# Nanobody design against an HTH domain-containing protein from Cyanobium usitatum

Target sequence: MDFRKLCSALRLLETQGGDARIADAQIIALLMERGPQTYEQLCSHLALSNSAVSRTVQRLSAINRKGKPGFGLVAVERDPREGRRYLALLSQRGRVFLDGIEAS

Starting nanobody, numbered sequentially along the chain: DVQLVESGGGLVHPGGSLRLSCAASGRNLSSYSLGWFRQAPGKDREFVAAIFGSNGYTYYADSVQGRFTISRDNDKNSVYLQMNSLKPEDTAVYYCAAWPSPEWGPNKDGEEYWGRGTQVTVSS

Predicted starting complex, target first:
Amino acid sequence: MDFRKLCSALRLLETQGGDARIADAQIIALLMERGPQTYEQLCSHLALSNSAVSRTVQRLSAINRKGKPGFGLVAVERDPREGRRYLALLSQRGRVFLDGIEAS
Amino acid sequence: DVQLVESGGGLVHPGGSLRLSCAASGRNLSSYSLGWFRQAPGKDREFVAAIFGSNGYTYYADSVQGRFTISRDNDKNSVYLQMNSLKPEDTAVYYCAAWPSPEWGPNKDGEEYWGRGTQVTVSS
Repeated sequence: MDFRKLCSALRLLETQGGDARIADAQIIALLMERGPQTYEQLCSHLALSNSAVSRTVQRLSAINRKGKPGFGLVAVERDPREGRRYLALLSQRGRVFLDGIEAS
Repeated sequence: DVQLVESGGGLVHPGGSLRLSCAASGRNLSSYSLGWFRQAPGKDREFVAAIFGSNGYTYYADSVQGRFTISRDNDKNSVYLQMNSLKPEDTAVYYCAAWPSPEWGPNKDGEEYWGRGTQVTVSS
């Protein structure tokens, strides 16, 4: 995991308010470093359970599992290589905020 | 209903270039992911390139990375594939496709759409 990406993820989460979690920053930083990742790749790279990855991606999404606004920093897309899988990736909002933070 | 029409295919020598276009009609696809797939005779259809609707991220198969560029023009409801440094193994029918994001938005269960394909032949 790139240390600079982790720092940027933490700064981004700090600006959003609320209760950020370690997994939130880990997932954001990994997506910054490697681009779109399957849930299996997130589990493997971060040593997180399927349920932990799923919950975290939903918290970071535009609408969380309770149907209320989430952080809006992560989006989910169908994996074009295999349509039964999904990819997590930074949302457009997440990319714009991170570009602003890294440009200092 | 929705129709995707590919164009720009043809015969080209190895090392050459082609630009594929795909125009959509019947629905605004600006919120959809758009992409290109290809199928060579006797093989399964394979992914080539995509541009995601959620954030504009471009994604490529390893075999075309660095040689092909996908782009979209939402005003023209179109997607393009610039193919450079073409090789005989790129010979295939190329299909344009559109699919919705499975996010928690209004298009999560939307229908996917496919074009009829355009032939690309790279003759050595």

All structures and binding outcomes here were predicted by computation, and none was measured in an assay.

Design 1. S54H + Y57I changed the binder's CDR2, where Ser54 had hydrogen-bonded to target Glu77 through both backbone and side chain, and Tyr57 had rested against target Pro36. The design ranked lower than the starting nanobody, which remained the incumbent. No reliable binding pose emerged. Histidine may have been too bulky for the serine's place beside Glu77, although the two replacements could not be judged separately.

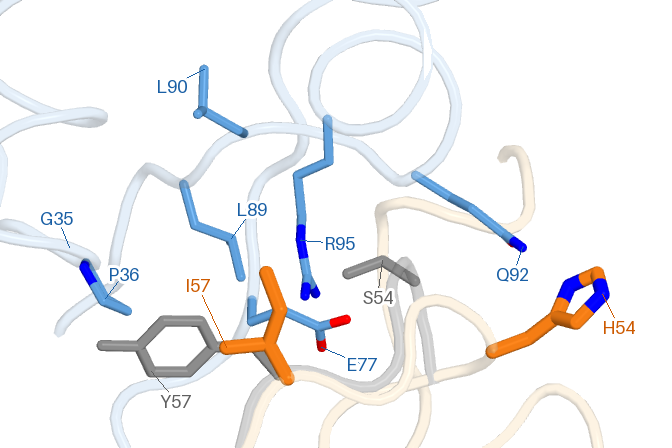
S54H + Y57I near target Pro36, Glu77 and Leu89, with the variant overlaid on the earlier pose, old side chains gray, new ones orange and target residues blue. Only one of the repeated predictions is pictured each time, with dashes for its possible hydrogen bonds; the text goes by what most predictions agree on, which may be fewer bonds.

Design 2. E112Q replaced the CDR3 glutamate that formed a salt bridge with target Arg78. The result was inferior by the score, and the complex could not be modelled with confidence. Glutamine has nearly the shape of glutamate but no charge, which suggested that the negative charge facing Arg78 mattered.

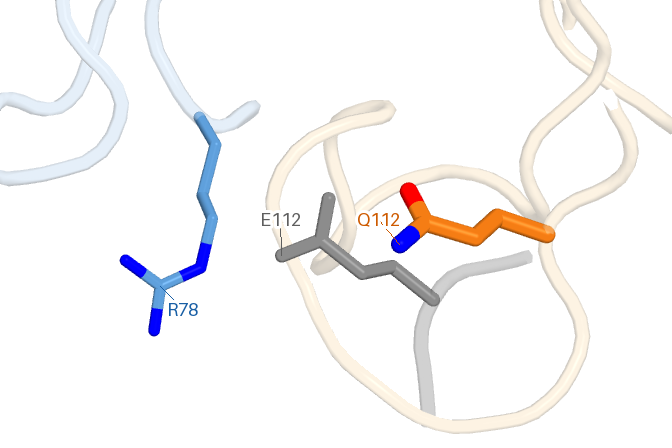
E112Q with target Arg78.

Design 3. S33R + W99Q + S101G altered CDR1 and CDR3. Ser33 had hydrogen-bonded to target Glu77, Trp99 had lain against target Arg78 and Pro80, and Ser101 had grazed target Val76 and Glu77. This design ranked far lower, with no dependable pose. Arginine could in principle pair with Glu77 but may not have fitted, and glutamine lacked the broad ring that had covered Arg78 and Pro80.

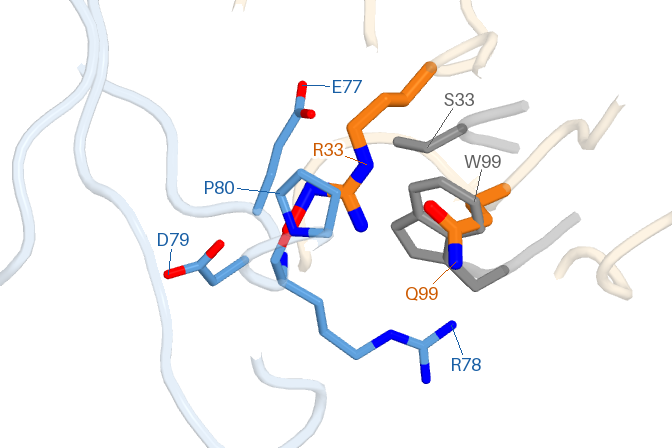
S33R and W99Q beside target Glu77, Arg78 and Pro80.

Design 4. F52H + G53D + Y59R reworked CDR2. Phe52 had sat against target Glu77, Pro80, Leu87 and Leu89, while Gly53 had only brushed Glu77. Tyr59 had contacted target Pro80, Arg81 and Leu87, with a hydrogen bond to Arg81. By the score the variant was far inferior, and its placement was uncertain. Polar groups probably suited the proline and leucine patch poorly, and the new aspartate and arginine risked repulsion from Glu77 and Arg81, respectively.

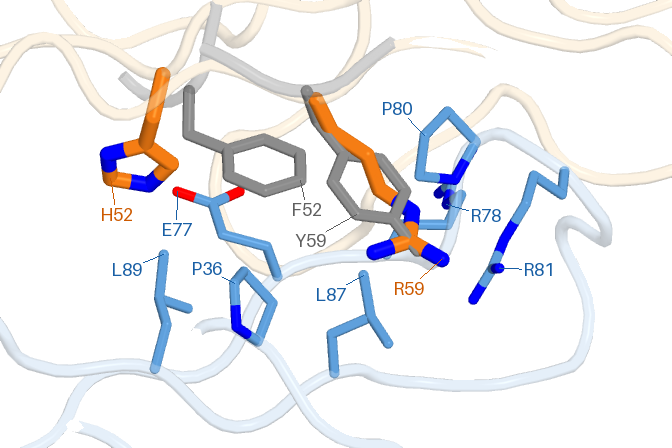
F52H and Y59R near target Glu77, Pro80, Arg81, Leu87 and Leu89, with the variant overlaid on the earlier pose.

Design 5. G105R replaced a CDR3 glycine that had no consistent contact with the target. It ranked higher and became the incumbent. Arg105 made no consistent contact either, so the contacts did not explain the gain. Removing a flexible glycine may have steadied the loop.

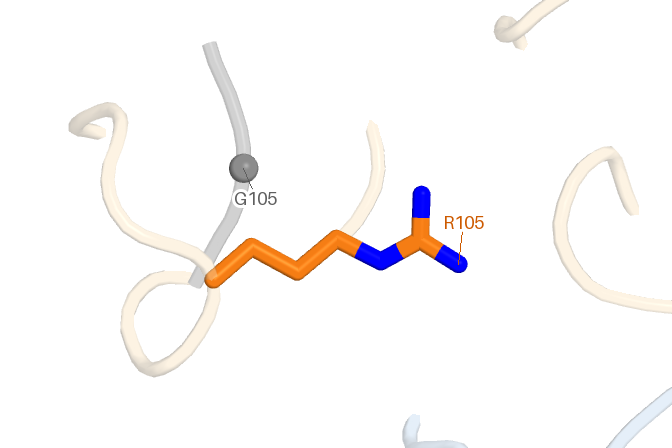
G105R, with no target residue near enough to draw.

Design 6. W104V shrank a CDR3 tryptophan that, in the incumbent, only skimmed target Tyr39, Val57, Ser61, Ile63 and Val76. The design ranked about level, and the incumbent was kept. Val104 had no lasting target contact. Binder Tyr57 and Glu103 gained contacts with target Leu89 and Ala75, respectively, while binder Pro102 lost target Val76. The large ring appeared dispensable.

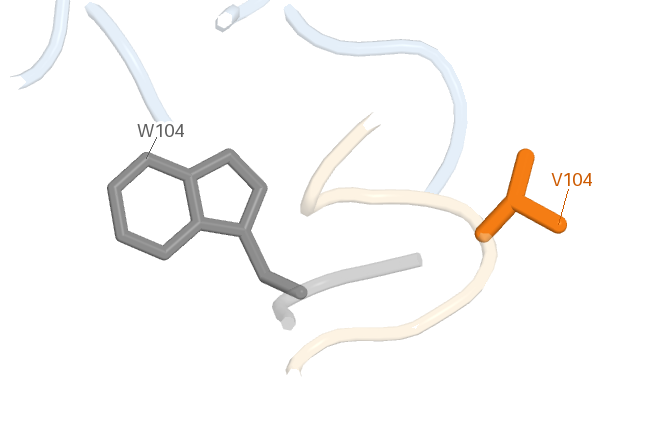
W104V, with the old binder overlaid on the new pose and no target residue near enough to draw.

Design 7. S33P replaced the CDR1 serine that hydrogen-bonded to target Glu77. The ranking fell sharply, and no credible pose was found. Proline removed the hydroxyl, but it also lacks a backbone NH and restricts the chain, so it may have distorted the binder beneath its binding loops.

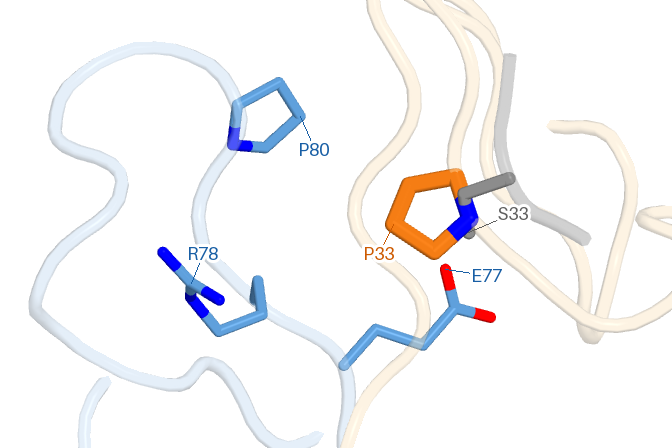
S33P beside target Glu77, Arg78 and Pro80.

Design 8. P102V changed the CDR3 proline that nestled against target Val76, Glu77 and Tyr86. It proved inferior by the score. Val102 formed a backbone-to-backbone hydrogen bond with Val76, but the proline's packing was gone. Binder Asn55 also lost target Gln92, and binder Trp99 lost target Arg78. In this setting, the new bond apparently did not make up for the looser fit.

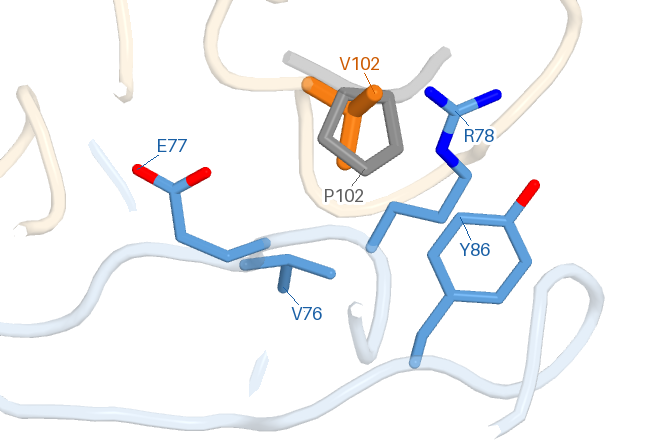
P102V beside target Val76, Glu77, Arg78 and Tyr86.

Design 9. D109N neutralized a CDR3 aspartate that lightly touched target Tyr86. The score was essentially unchanged, and the replacement was not kept. Asn109 had no persistent target contact. Unlike the charge at binder position 112, this one had no salt bridge to the target, which probably explained the tolerance.

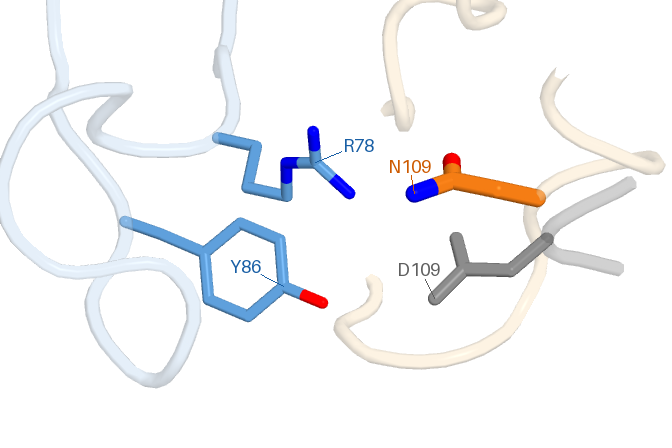
D109N near target Arg78 and Tyr86.

Design 10. S101P replaced a CDR3 serine that, in the incumbent, hydrogen-bonded to target Glu77. The design ranked lower. Pro101 made no stable contact with the target. Proline cannot donate a hydrogen bond, and placing it between the binder's Pro100 and Pro102 may also have forced the loop into a less suitable shape.

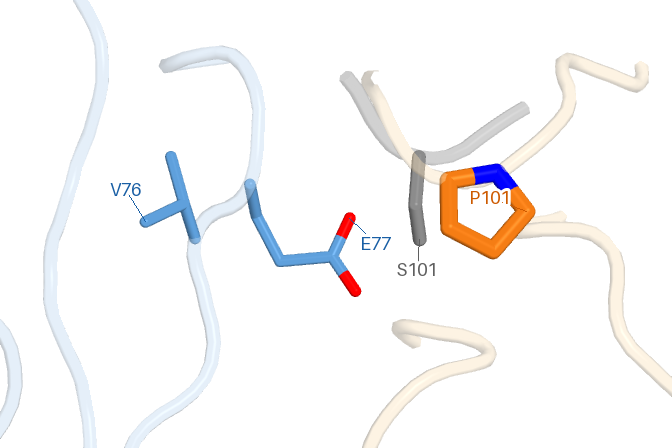
S101P beside target Val76 and Glu77.

Design 11. Y57R + G110E introduced opposite charges in CDR2 and CDR3. Tyr57 had leaned on target Pro36, and Gly110 had been in marginal contact with target Arg78. The pair was far inferior by the score and gave no trustworthy pose. Arg57 may have been repelled by nearby target Arg95, or the loop may have needed glycine's freedom at position 110.

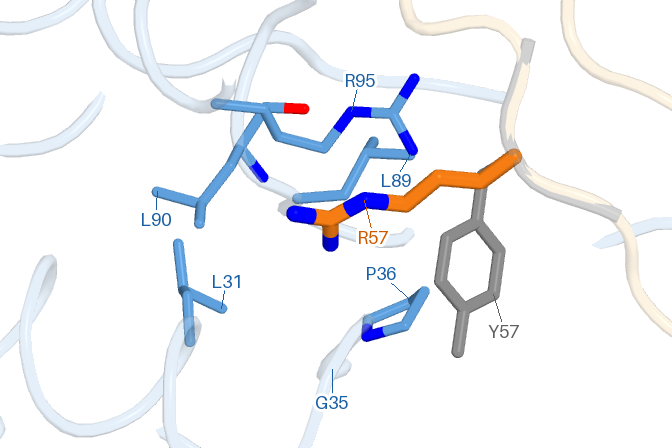
Y57R near target Pro36, Leu89 and Arg95, with the variant overlaid on the earlier pose.

Design 12. P102I + E112P changed CDR3 where Pro102 met target Val76, Glu77 and Tyr86 and where Glu112 paired with target Arg78. It ranked below the incumbent, with the binding mode unresolved. Losing the negative charge was a plausible cause, as in design 2, though the isoleucine or the new proline's rigidity could have contributed.

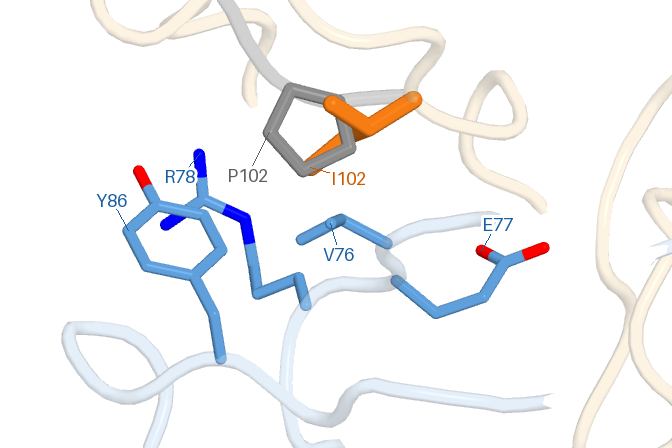
P102I beside target Val76, Glu77, Arg78 and Tyr86.

Design 13. F52V + Y57L exchanged CDR2 aromatics for aliphatic residues. Phe52 had spanned target Glu77, Pro80, Leu87 and Leu89, and Tyr57 had touched target Pro36. A much lower ranking followed, without a convincing pose. Both new side chains were hydrophobic, so that property alone seemed insufficient. Valine was probably too short to fill the phenylalanine's place.

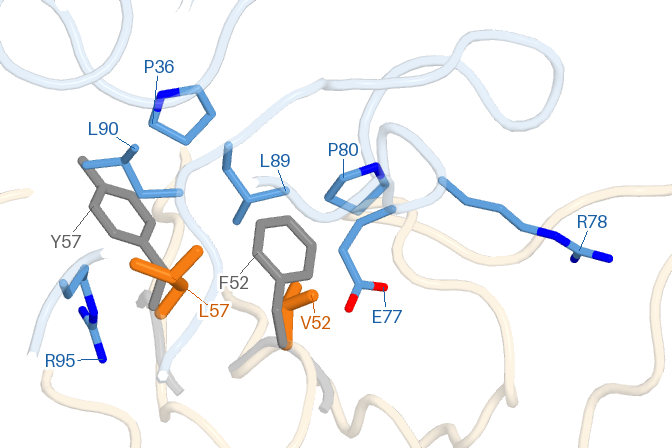
F52V + Y57L near target Pro36, Glu77, Pro80 and Leu89, with the variant overlaid on the earlier pose.

Design 14. Y57T + Y59F + W104V replaced Tyr57, which contacted target Pro36, Tyr59, which lay on target Pro80, Arg81 and Leu87, and the peripheral Trp104. The combination was superior by the score and became the incumbent. Thr57 kept Pro36 and reached target Leu89, Phe59 kept the tyrosine's packing and added Pro36, and Val104 stayed clear of the target. Binder Glu103 gained contact with target Ala75 and a hydrogen bond to the backbone of target Val76. Binder Ser54, Asn55 and Pro102 lost packing against target Glu77, Leu89 and Val76, respectively. Since W104V alone had been neutral, a closer CDR2 fit around Pro36 was the likelier reason, but neither CDR2 replacement was tested alone.

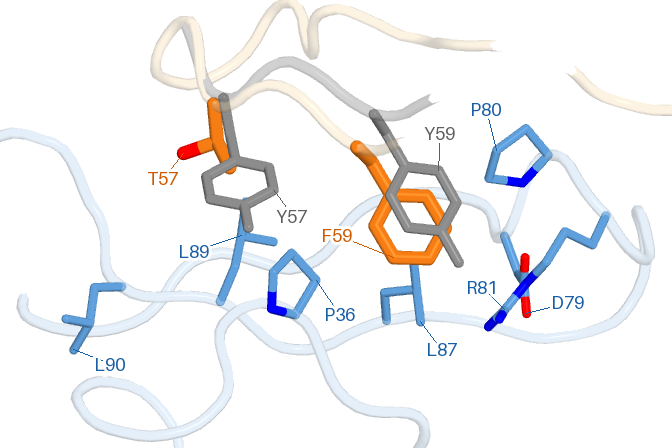
Y57T and Y59F beside target Pro36, Pro80, Arg81, Leu87 and Leu89.

Design 15. F52H + F59M + P100G replaced Phe52, on target Glu77, Pro80, Leu87 and Leu89, and Phe59, on target Pro36, Pro80, Arg81 and Leu87. Pro100 had only grazed target Arg78. The design ranked far lower and could not be placed reliably. A more polar ring and a flexible methionine probably covered the hydrophobic patch less well, while glycine may have loosened CDR3.

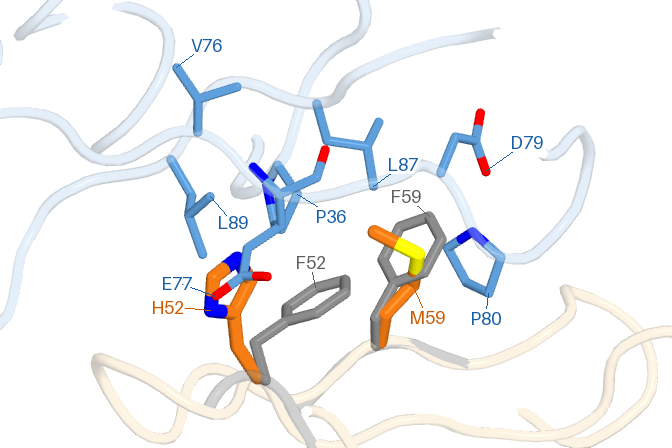
F52H and F59M near target Pro36, Pro80, Leu87 and Leu89, with the variant overlaid on the earlier pose.

Design 16. P102V + E112D changed Pro102, by then against target Glu77, Arg78 and Tyr86, and shortened the acid paired with Arg78. This design ranked higher and took over as incumbent. Val102 retained that packing and added a hydrogen bond from its backbone to Glu77, while Asp112 preserved the salt bridge. Binder Ser54 regained packing against Glu77, the backbone of binder Asn55 bonded to target Arg95, and binder Ser33 lost its bond to Glu77. P102V alone had ranked lower in design 8, so its value may have depended on the shorter acid or on the replacements from design 14. Alternatively, the gain may have come from E112D.

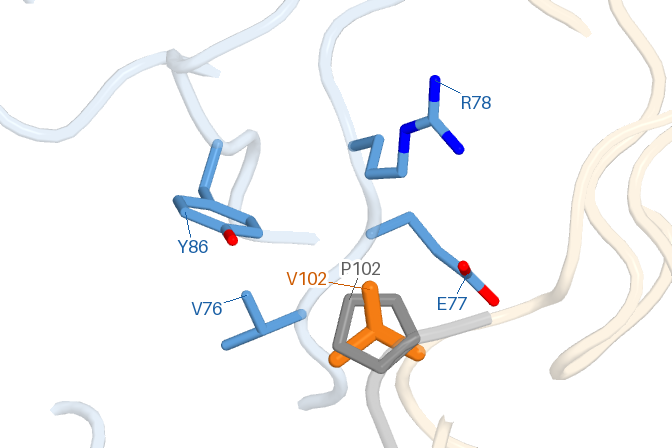
P102V beside target Val76, Glu77, Arg78 and Tyr86.

Design 17. T57S + P100G trimmed Thr57, which now touched target Pro36 and Leu89 and hydrogen-bonded to target Arg95, and replaced Pro100 at the fringe of target Arg78. By the score, the result was inferior. Ser57 only brushed Leu89 and Arg95, and Gly100 remained marginal. Binder Val102 lost its bond to target Glu77 and its packing there and on Arg78, although binder Ser33 regained its Glu77 bond and binder Asn55 settled against Leu89 and Arg95. The threonine's methyl group may have been needed for packing, and the proline may have held CDR3 in register.

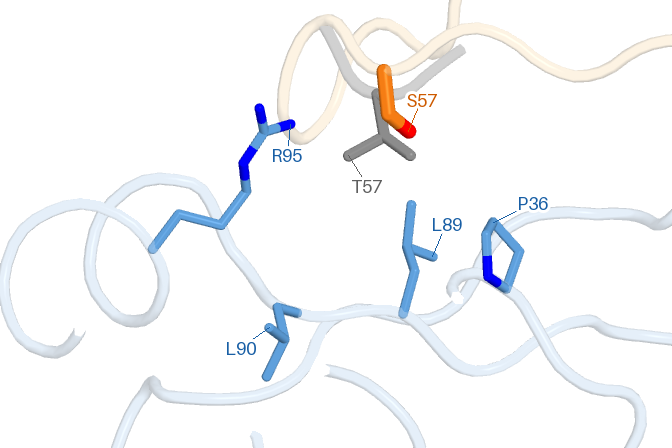
T57S beside target Pro36, Leu89, Leu90 and Arg95.

Design 18. F52G + G56T removed the CDR2 ring that contacted target Glu77, Pro80, Leu87 and Leu89, and added a side chain where Gly56 skimmed target Arg95. It ranked far below the incumbent and yielded no secure pose. Glycine probably left a cavity at the center of the interface, and threonine may have strained the CDR2 turn.

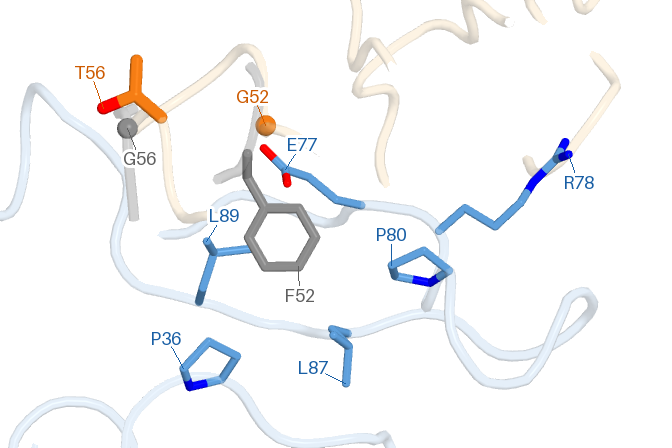
F52G + G56T near target Glu77, Pro80, Leu87 and Leu89.

Design 19. S54V + W99D + S101H replaced Ser54 and Ser101, both hydrogen-bonded to target Glu77, and Trp99, which covered target Arg78 and Pro80. The variant was far inferior by the score, and its pose was indeterminate. The likely costs were the loss of the small hydroxyl groups around Glu77 and of the tryptophan's surface, which an aspartate could not supply even if attracted to Arg78.

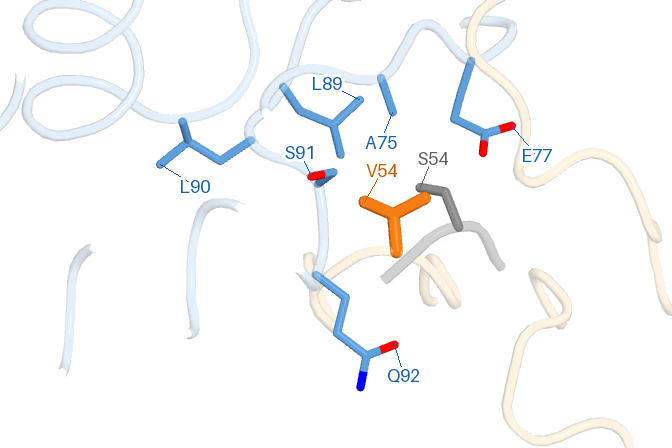
S54V near target Glu77, Leu89, Ser91 and Gln92.

Design 16 was the best overall, carrying Y57T + Y59F + P102V + W104V + G105R + E112D. It ranked far higher than the starting nanobody, and its interface was predicted with moderate confidence.

Final sequence: DVQLVESGGGLVHPGGSLRLSCAASGRNLSSYSLGWFRQAPGKDREFVAAIFGSNGTTFYADSVQGRFTISRDNDKNSVYLQMNSLKPEDTAVYYCAAWPSVEVRPNKDGEDYWGRGTQVTVSS

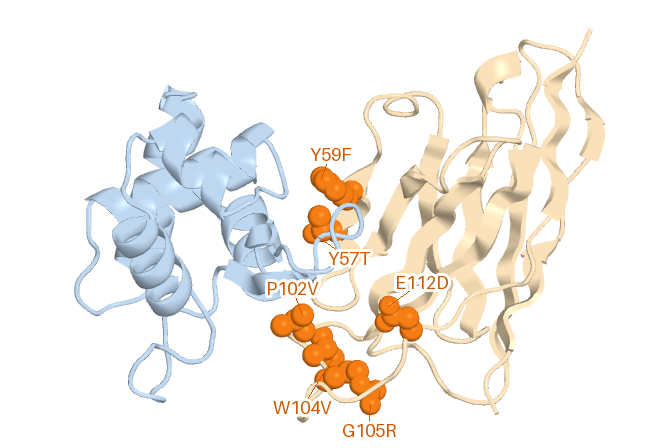
The final complex, with the target pale blue, the binder pale orange and side chains that differ from the start as orange spheres.

The predictions favored aromatic cover for the target's Pro80, Leu87 and Leu89 patch and its neighbors Arg78 and Arg81. Binder Phe52, Phe59 and Trp99 supplied it, supported by framework Phe47. Every design that replaced Phe52 or Trp99 ranked far lower, though each also carried other replacements. At binder position 57, the favored design had threonine, which could both pack against target Pro36 and Leu89 and bond to target Arg95.

On the polar side, the predictions favored small hydrogen-bond donors around target Glu77, notably binder Ser54 and Ser101, and an acid at binder position 112 facing target Arg78. Binder Asn55 and Glu103 added bonds to the target backbone at Leu90 and Val76. Valine at binder position 102 was favored only in combination, while positions 104 and 109 tolerated the replacements tried and Arg105 helped without a steady target contact. The changes to avoid, on these predictions, were proline at binder position 33 or 101, loss of the charge at 112 and, less certainly, bulkier residues in place of the serines around Glu77 or smaller or more polar residues on the hydrophobic patch.